# Tuning a minibinder against a Streptomyces WXG100 protein

The target is a WXG100 family type VII secretion target from Streptomyces.

Target sequence: MAIELTDELIKLEEAAIAEHTKVLAIQAGHGRPADGDGWTDAQHTAWQQQWDAWRTAAEAVQAAITAHAEATEQSRYEVERELKRKVRHPEPEGE

Starting binder sequence: MDDILEFLSEEELEELIRLFLQEGGDSMKELEEIIKRLAKATGETTKKILDMIKWYIPKYYFSD

A model of the two together, with the target as the first chain:
């Protein structure tokens, strides 16, 4: 029994991963907020904005997983697990 | 504060990730309790603890 996913769900996960990557890039550039002199107000604002964007995207994925699992009568846990596996560890599925 | 990870169990870290990402973000009460506990243990402000927690969460998101 294969887990069914939609293109819309996959796109949402990809968007969340893109926002996550941006958060990590900011954090790599700024360092830890508690180290040394800390962050400037501009640094903290930029990070908080991107962190919130990632959180919003991640929440959208979670809501879509729930809706998809209900609509297709699939396990929410298995849908989430398969989505993460497919998008984070892509197989060559193109033809 | 050098490393708040010394004051968090792996179970608490996983709980924080769930609270921030999977639960829709309305679990602020549970989050506040964890933050208050860490602030008390470290002697740091709750704001500083929250900033460090939020800094660590994205780094652990893909290690799960």

Every structure and outcome here is a prediction, with no measured affinity behind it.

## 1. K47A + I57V + P58K + Y61F

K47A + I57V + P58K + Y61F, all in binder helix 3, scores far below the starting design, which remains the template, the best design so far. No reliable pose emerges. In the template, binder K47 only grazes target H44, but I57, P58 and Y61 all lean on target W54. Putting a charged lysine in that nonpolar cluster may be costly, though no single mutation can be blamed.

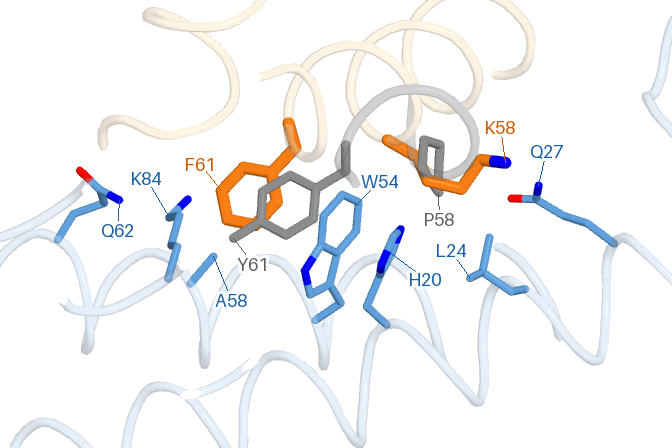
P58K + Y61F near target H20, W54 and Q62, with old side chains gray, new ones orange and target residues blue. Throughout, dashed lines are the polar contacts of just the one model drawn; only those that persist from model to model count as bonds in the text.

## 2. K48Y + D51R

The helix 3 pair K48Y + D51R is predicted to be harmless, but a tie leaves the template unchanged. Tyrosine takes over lysine's contact with target A34. Arginine still meets target P33 but gives up aspartate's hydrogen bond to target H44, suggesting that bond is dispensable.

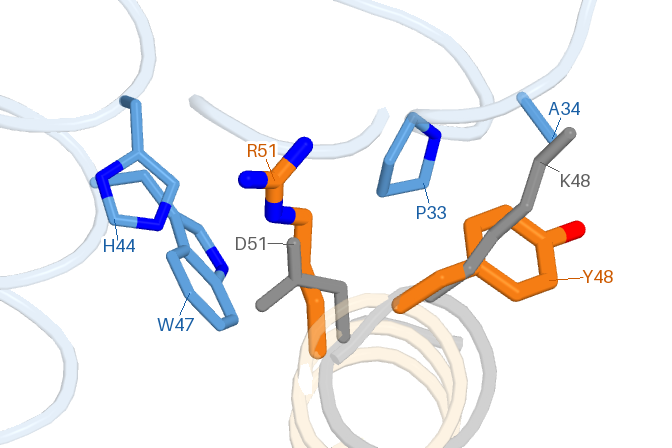
K48Y + D51R beside target P33, A34, H44 and W47.

## 3. D2E + K48Q

D2E + K48Q ranks level with the template. Binder position 2, in the N-terminal loop, loses its backbone hydrogen bond to target R32, and position 48 lets go of target A34. Neither contact appears essential.

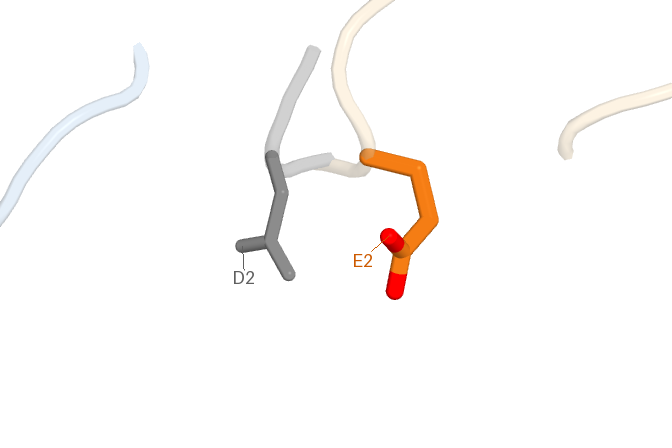
D2E, with the old binder overlaid on the new pose and no target residue near enough to draw.

## 4. I57Y + F62L

I57Y + F62L, in helix 3, is expected neither to help nor to hurt. Tyrosine keeps the contact with target W54 and adds a hydrogen bond to target R55. Leucine covers target I17, H20 and R88 as phenylalanine does, and binder K54 gains a hydrogen bond to target Q48. The added bonds bring no evident benefit.

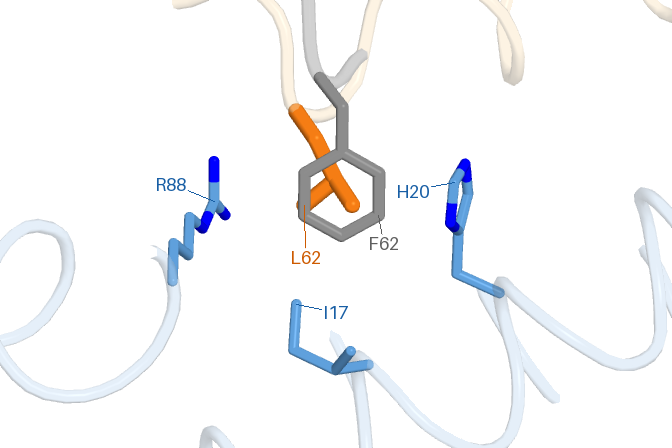
F62L among target I17, H20 and R88.

## 5. W55Y + P58T

With W55Y + P58T in helix 3, the ranking hardly moves. The smaller tyrosine stays against target Q27, R32 and P33 but loses G31, W39 and the tryptophan's hydrogen bonds. Threonine retains target V23 and the backbone bond to target H20 while leaving target W54. Proline is evidently not required here, perhaps because threonine is also compact.

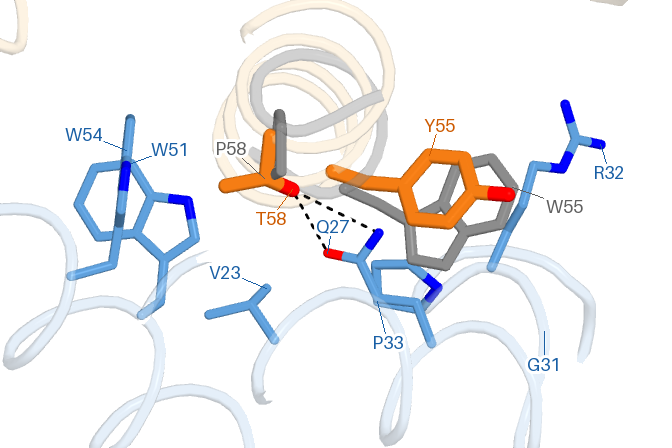
W55Y + P58T with target V23, Q27, R32, P33 and W54.

## 6. P58F + Y61I

P58F + Y61I is computed to be highly unfavorable, and the binder cannot be placed with confidence. As in trial 1, two binder residues resting on target W54 change together. Phenylalanine may be too bulky for the space by target V23 and W54, or binder position 61 may need its tyrosine.

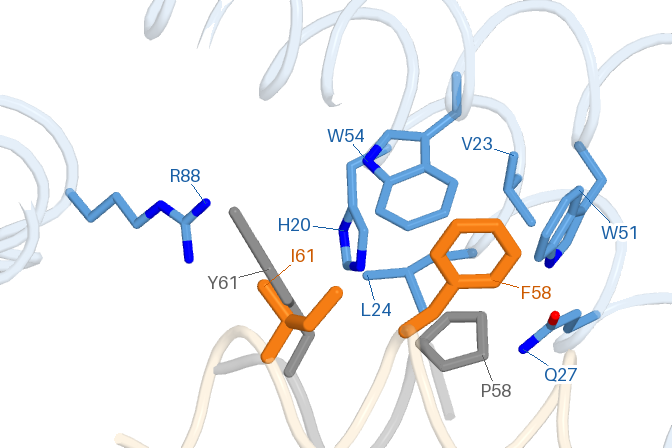
P58F + Y61I near target H20, V23, W51 and W54.

## 7. F20Y + F62Y

F20Y + F62Y, which adds a hydroxyl to each ring, scores about the same as the template. In helix 1, binder Y20 keeps target W51 but drops the backbone bond to target R55. Binder Y62 touches target H20 and R88, loses I17 and finds no target partner for its hydroxyl.

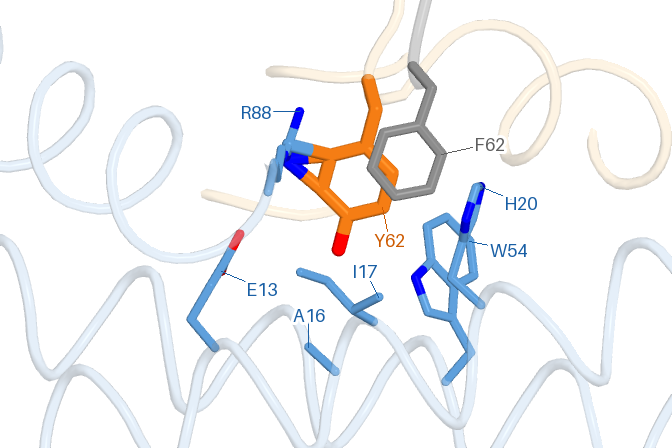
F62Y surrounded by target A16, I17, H20, W54 and R88.

## 8. M52E + W55Y

M52E + W55Y, both in helix 3, is predicted to be neutral. Methionine lies along target loop residues R32, P33 and A34, whereas glutamate forms a salt bridge with R32. That charge pair may offset the losses: binder Y55 covers less of the loop, and binder Y56 no longer hydrogen bonds to target R32.

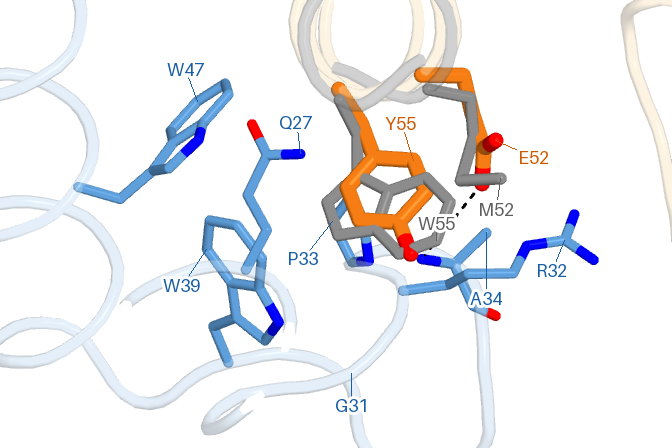
M52E + W55Y along target Q27, R32, P33 and A34.

## 9. G25W + W55T + K59W + F62S

G25W + W55T + K59W + F62S ranks far worse and yields no trustworthy pose. Tryptophans replace binder G25, a loop residue without steady target contact, and binder K59, which only brushes target L24 and Q27. Meanwhile, small polar side chains replace the rings facing target P33 and H20. Losing both rings is a plausible cause, though the added bulk could also contribute.

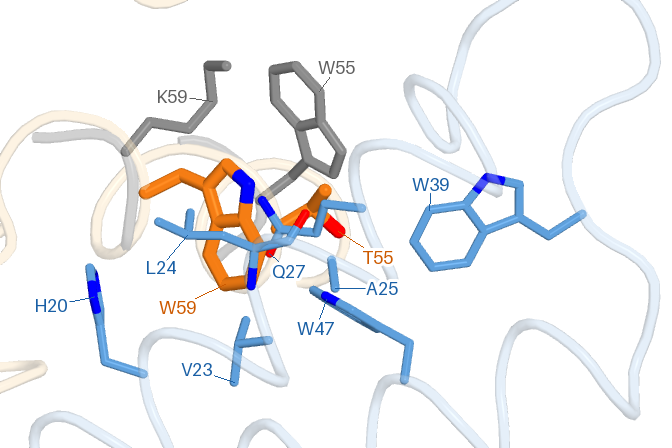
W55T + K59W overlaid on the earlier design's pose, near target L24, Q27 and W39.

## 10. M1S + K48T

M1S + K48T scores above the template and replaces it. Both positions ease away from target A34: serine loses methionine's faint contact, and threonine only skims it. Elsewhere, binder K54 hydrogen bonds to target Q48 and binder P58 reaches target W51. Those same gains accompany the tie in trial 7, so the contacts do not explain the improvement.

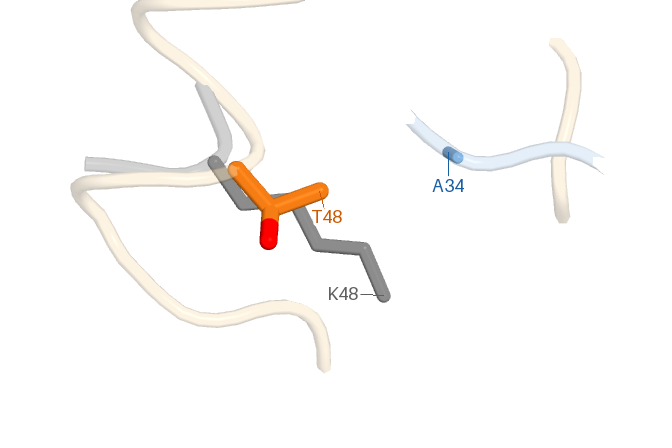
K48T next to target A34.

## 11. L21F + F62V

On the new template, L21F + F62V is computed to make little difference. In helix 1, phenylalanine extends leucine's contact with target W54 to R55 and A58. The short valine loses target I17, H20 and R88 altogether, so gain and loss may cancel.

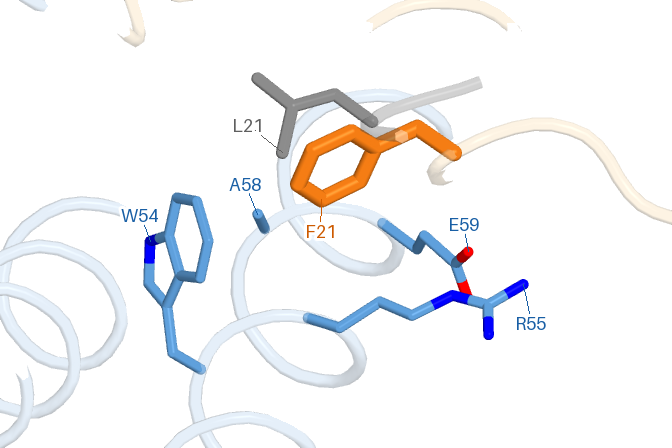
L21F facing target W54, R55, A58 and E59.

## 12. F20Q + E23N

F20Q + E23N ties with the template. Glutamine keeps the backbone bond to target R55 but forfeits the ring's contact with target W51. In the adjoining binder loop, asparagine removes a negative charge near target E59, which might compensate.

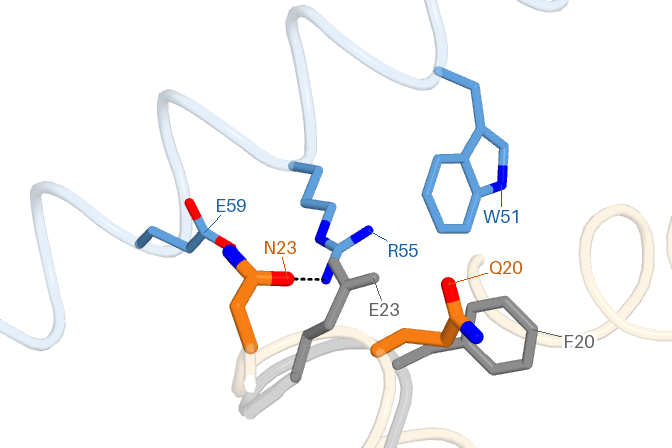
F20Q + E23N by target W51, R55 and E59.

## 13. L21H + I57V

L21H + I57V is predicted to be harmless, without improving on the template. The more polar histidine loses leucine's hold on target W54, while valine reaches that ring as isoleucine does. This template seems to depend little on binder L21.

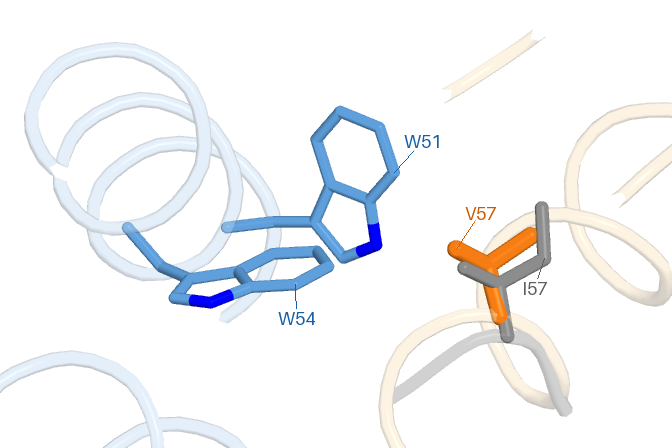
I57V beside target W51 and W54.

## 14. W55F + F62Y

W55F + F62Y is expected to help greatly and becomes the template. Phenylalanine fits against the same target residues as tryptophan, Q27, G31, R32, P33 and W39, though it cannot donate the hydrogen bond to G31. Tyrosine keeps target I17, H20 and R88, and now hydrogen bonds to target W54 and the backbone of A16. Binder Y61 also gains a bond to target Q62, while binder K54 and P58 lose theirs to target Q48 and H20.

The newly partnered hydroxyl is an appealing explanation, since those bonds are absent in trial 7, where F62Y is part of a tie. Still, neither mutation is tested alone.

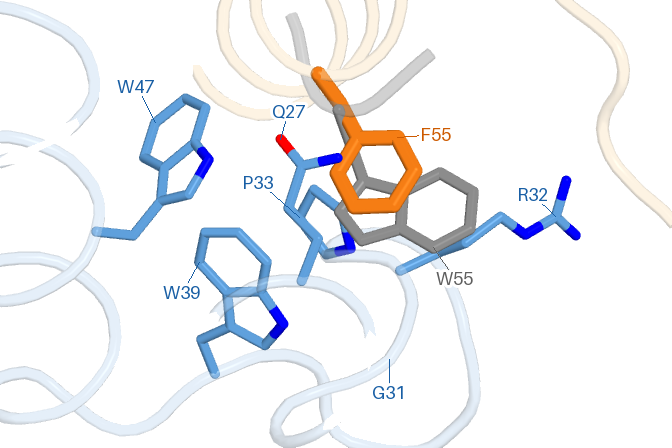
W55F against target Q27, G31, R32, P33 and W39.

## 15. D2N + K54L + F55W + I57L

D2N + K54L + F55W + I57L ranks better and is carried forward as the template. In helix 3, binder L54 lies against target W47 and W51 as lysine does, and an uncharged side chain may suit those rings better. Binder N2 gives up a salt bridge to target R32, the restored W55 keeps phenylalanine's contacts except target G31, and L57 only grazes target W51.

Binder K59 now meets target L24, while binder Y62 loses its bond to target A16. The credit cannot be divided, but the gain survives without F55 or that bond.

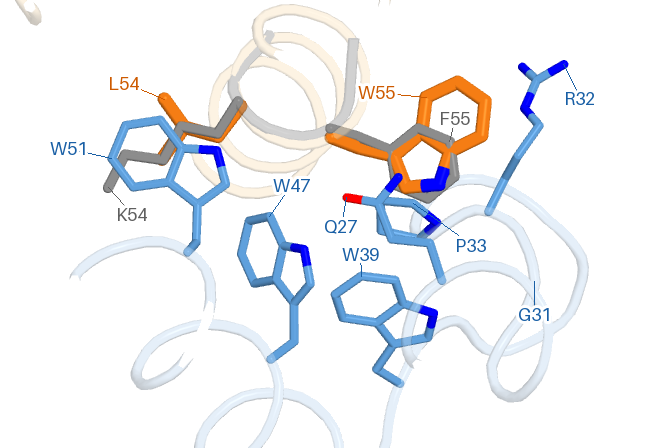
K54L + F55W with target Q27, P33, W39, W47 and W51.

## 16. D51E + M52E

D51E + M52E is predicted to be very harmful, so the template stands. Binder E51 keeps the hydrogen bond to target H44 but leaves target P33. Binder E52 merely brushes target A34, losing methionine's contacts with R32 and P33. M52E is tolerated in trial 8, where it pairs with target R32. Here no salt bridge forms, so nonpolar contact seems to be traded for an unpaired charge.

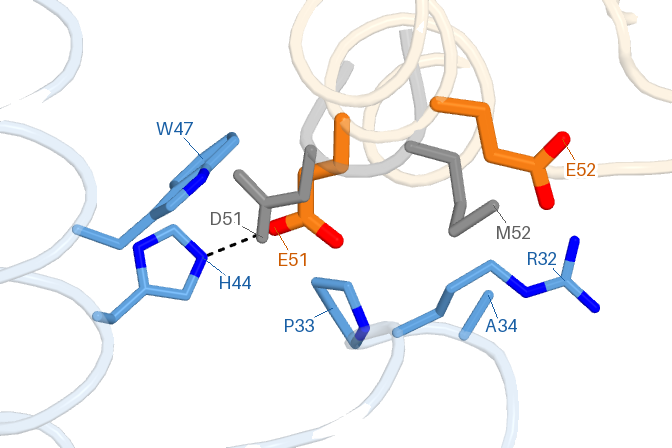
D51E + M52E near target R32, P33, A34 and H44.

## What this target wants from a binder

The best design comes from trial 15 and ranks far above the start in predicted binding. It carries M1S + D2N + K48T + K54L + I57L + F62Y.

Final binder sequence: SNDILEFLSEEELEELIRLFLQEGGDSMKELEEIIKRLAKATGETTKTILDMILWYLPKYYYSD

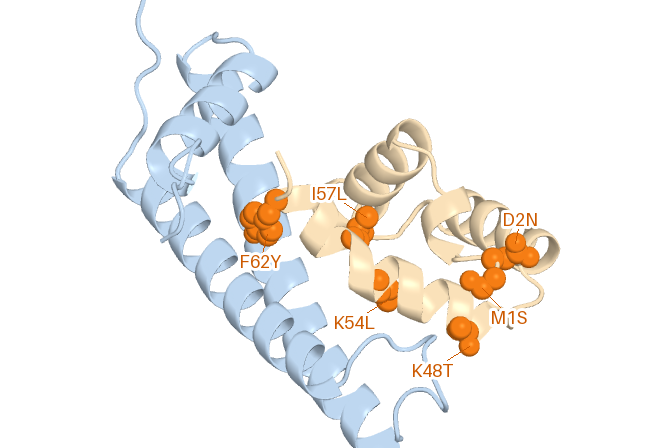
The final complex, with the target pale blue, the binder pale orange and side chains that differ from the start as orange spheres.

The predictions favor an interface carried by binder helix 3. Against the target loop around P33, they favor an aromatic ring at binder position 55, supported by M52 and D51. In the middle, leucine at 54 suits target W47 and W51, and a compact residue such as proline fits at 58. Farther along, the best design uses tyrosines at 61 and 62, whose rings meet target W54 while hydrogen bonding to target Q62 and W54, respectively. Helix 1 adds F20, L21 and Q22, although binder positions 20 and 21 tolerate change, as do 2, 48 and 57.

The predictions disfavor a large residue at binder position 58 combined with loss of Y61, small polar residues at both 55 and 62 alongside new tryptophans at 25 and 59, and glutamates at both 51 and 52. Each warning applies to the combination, since none of these mutations is tested alone.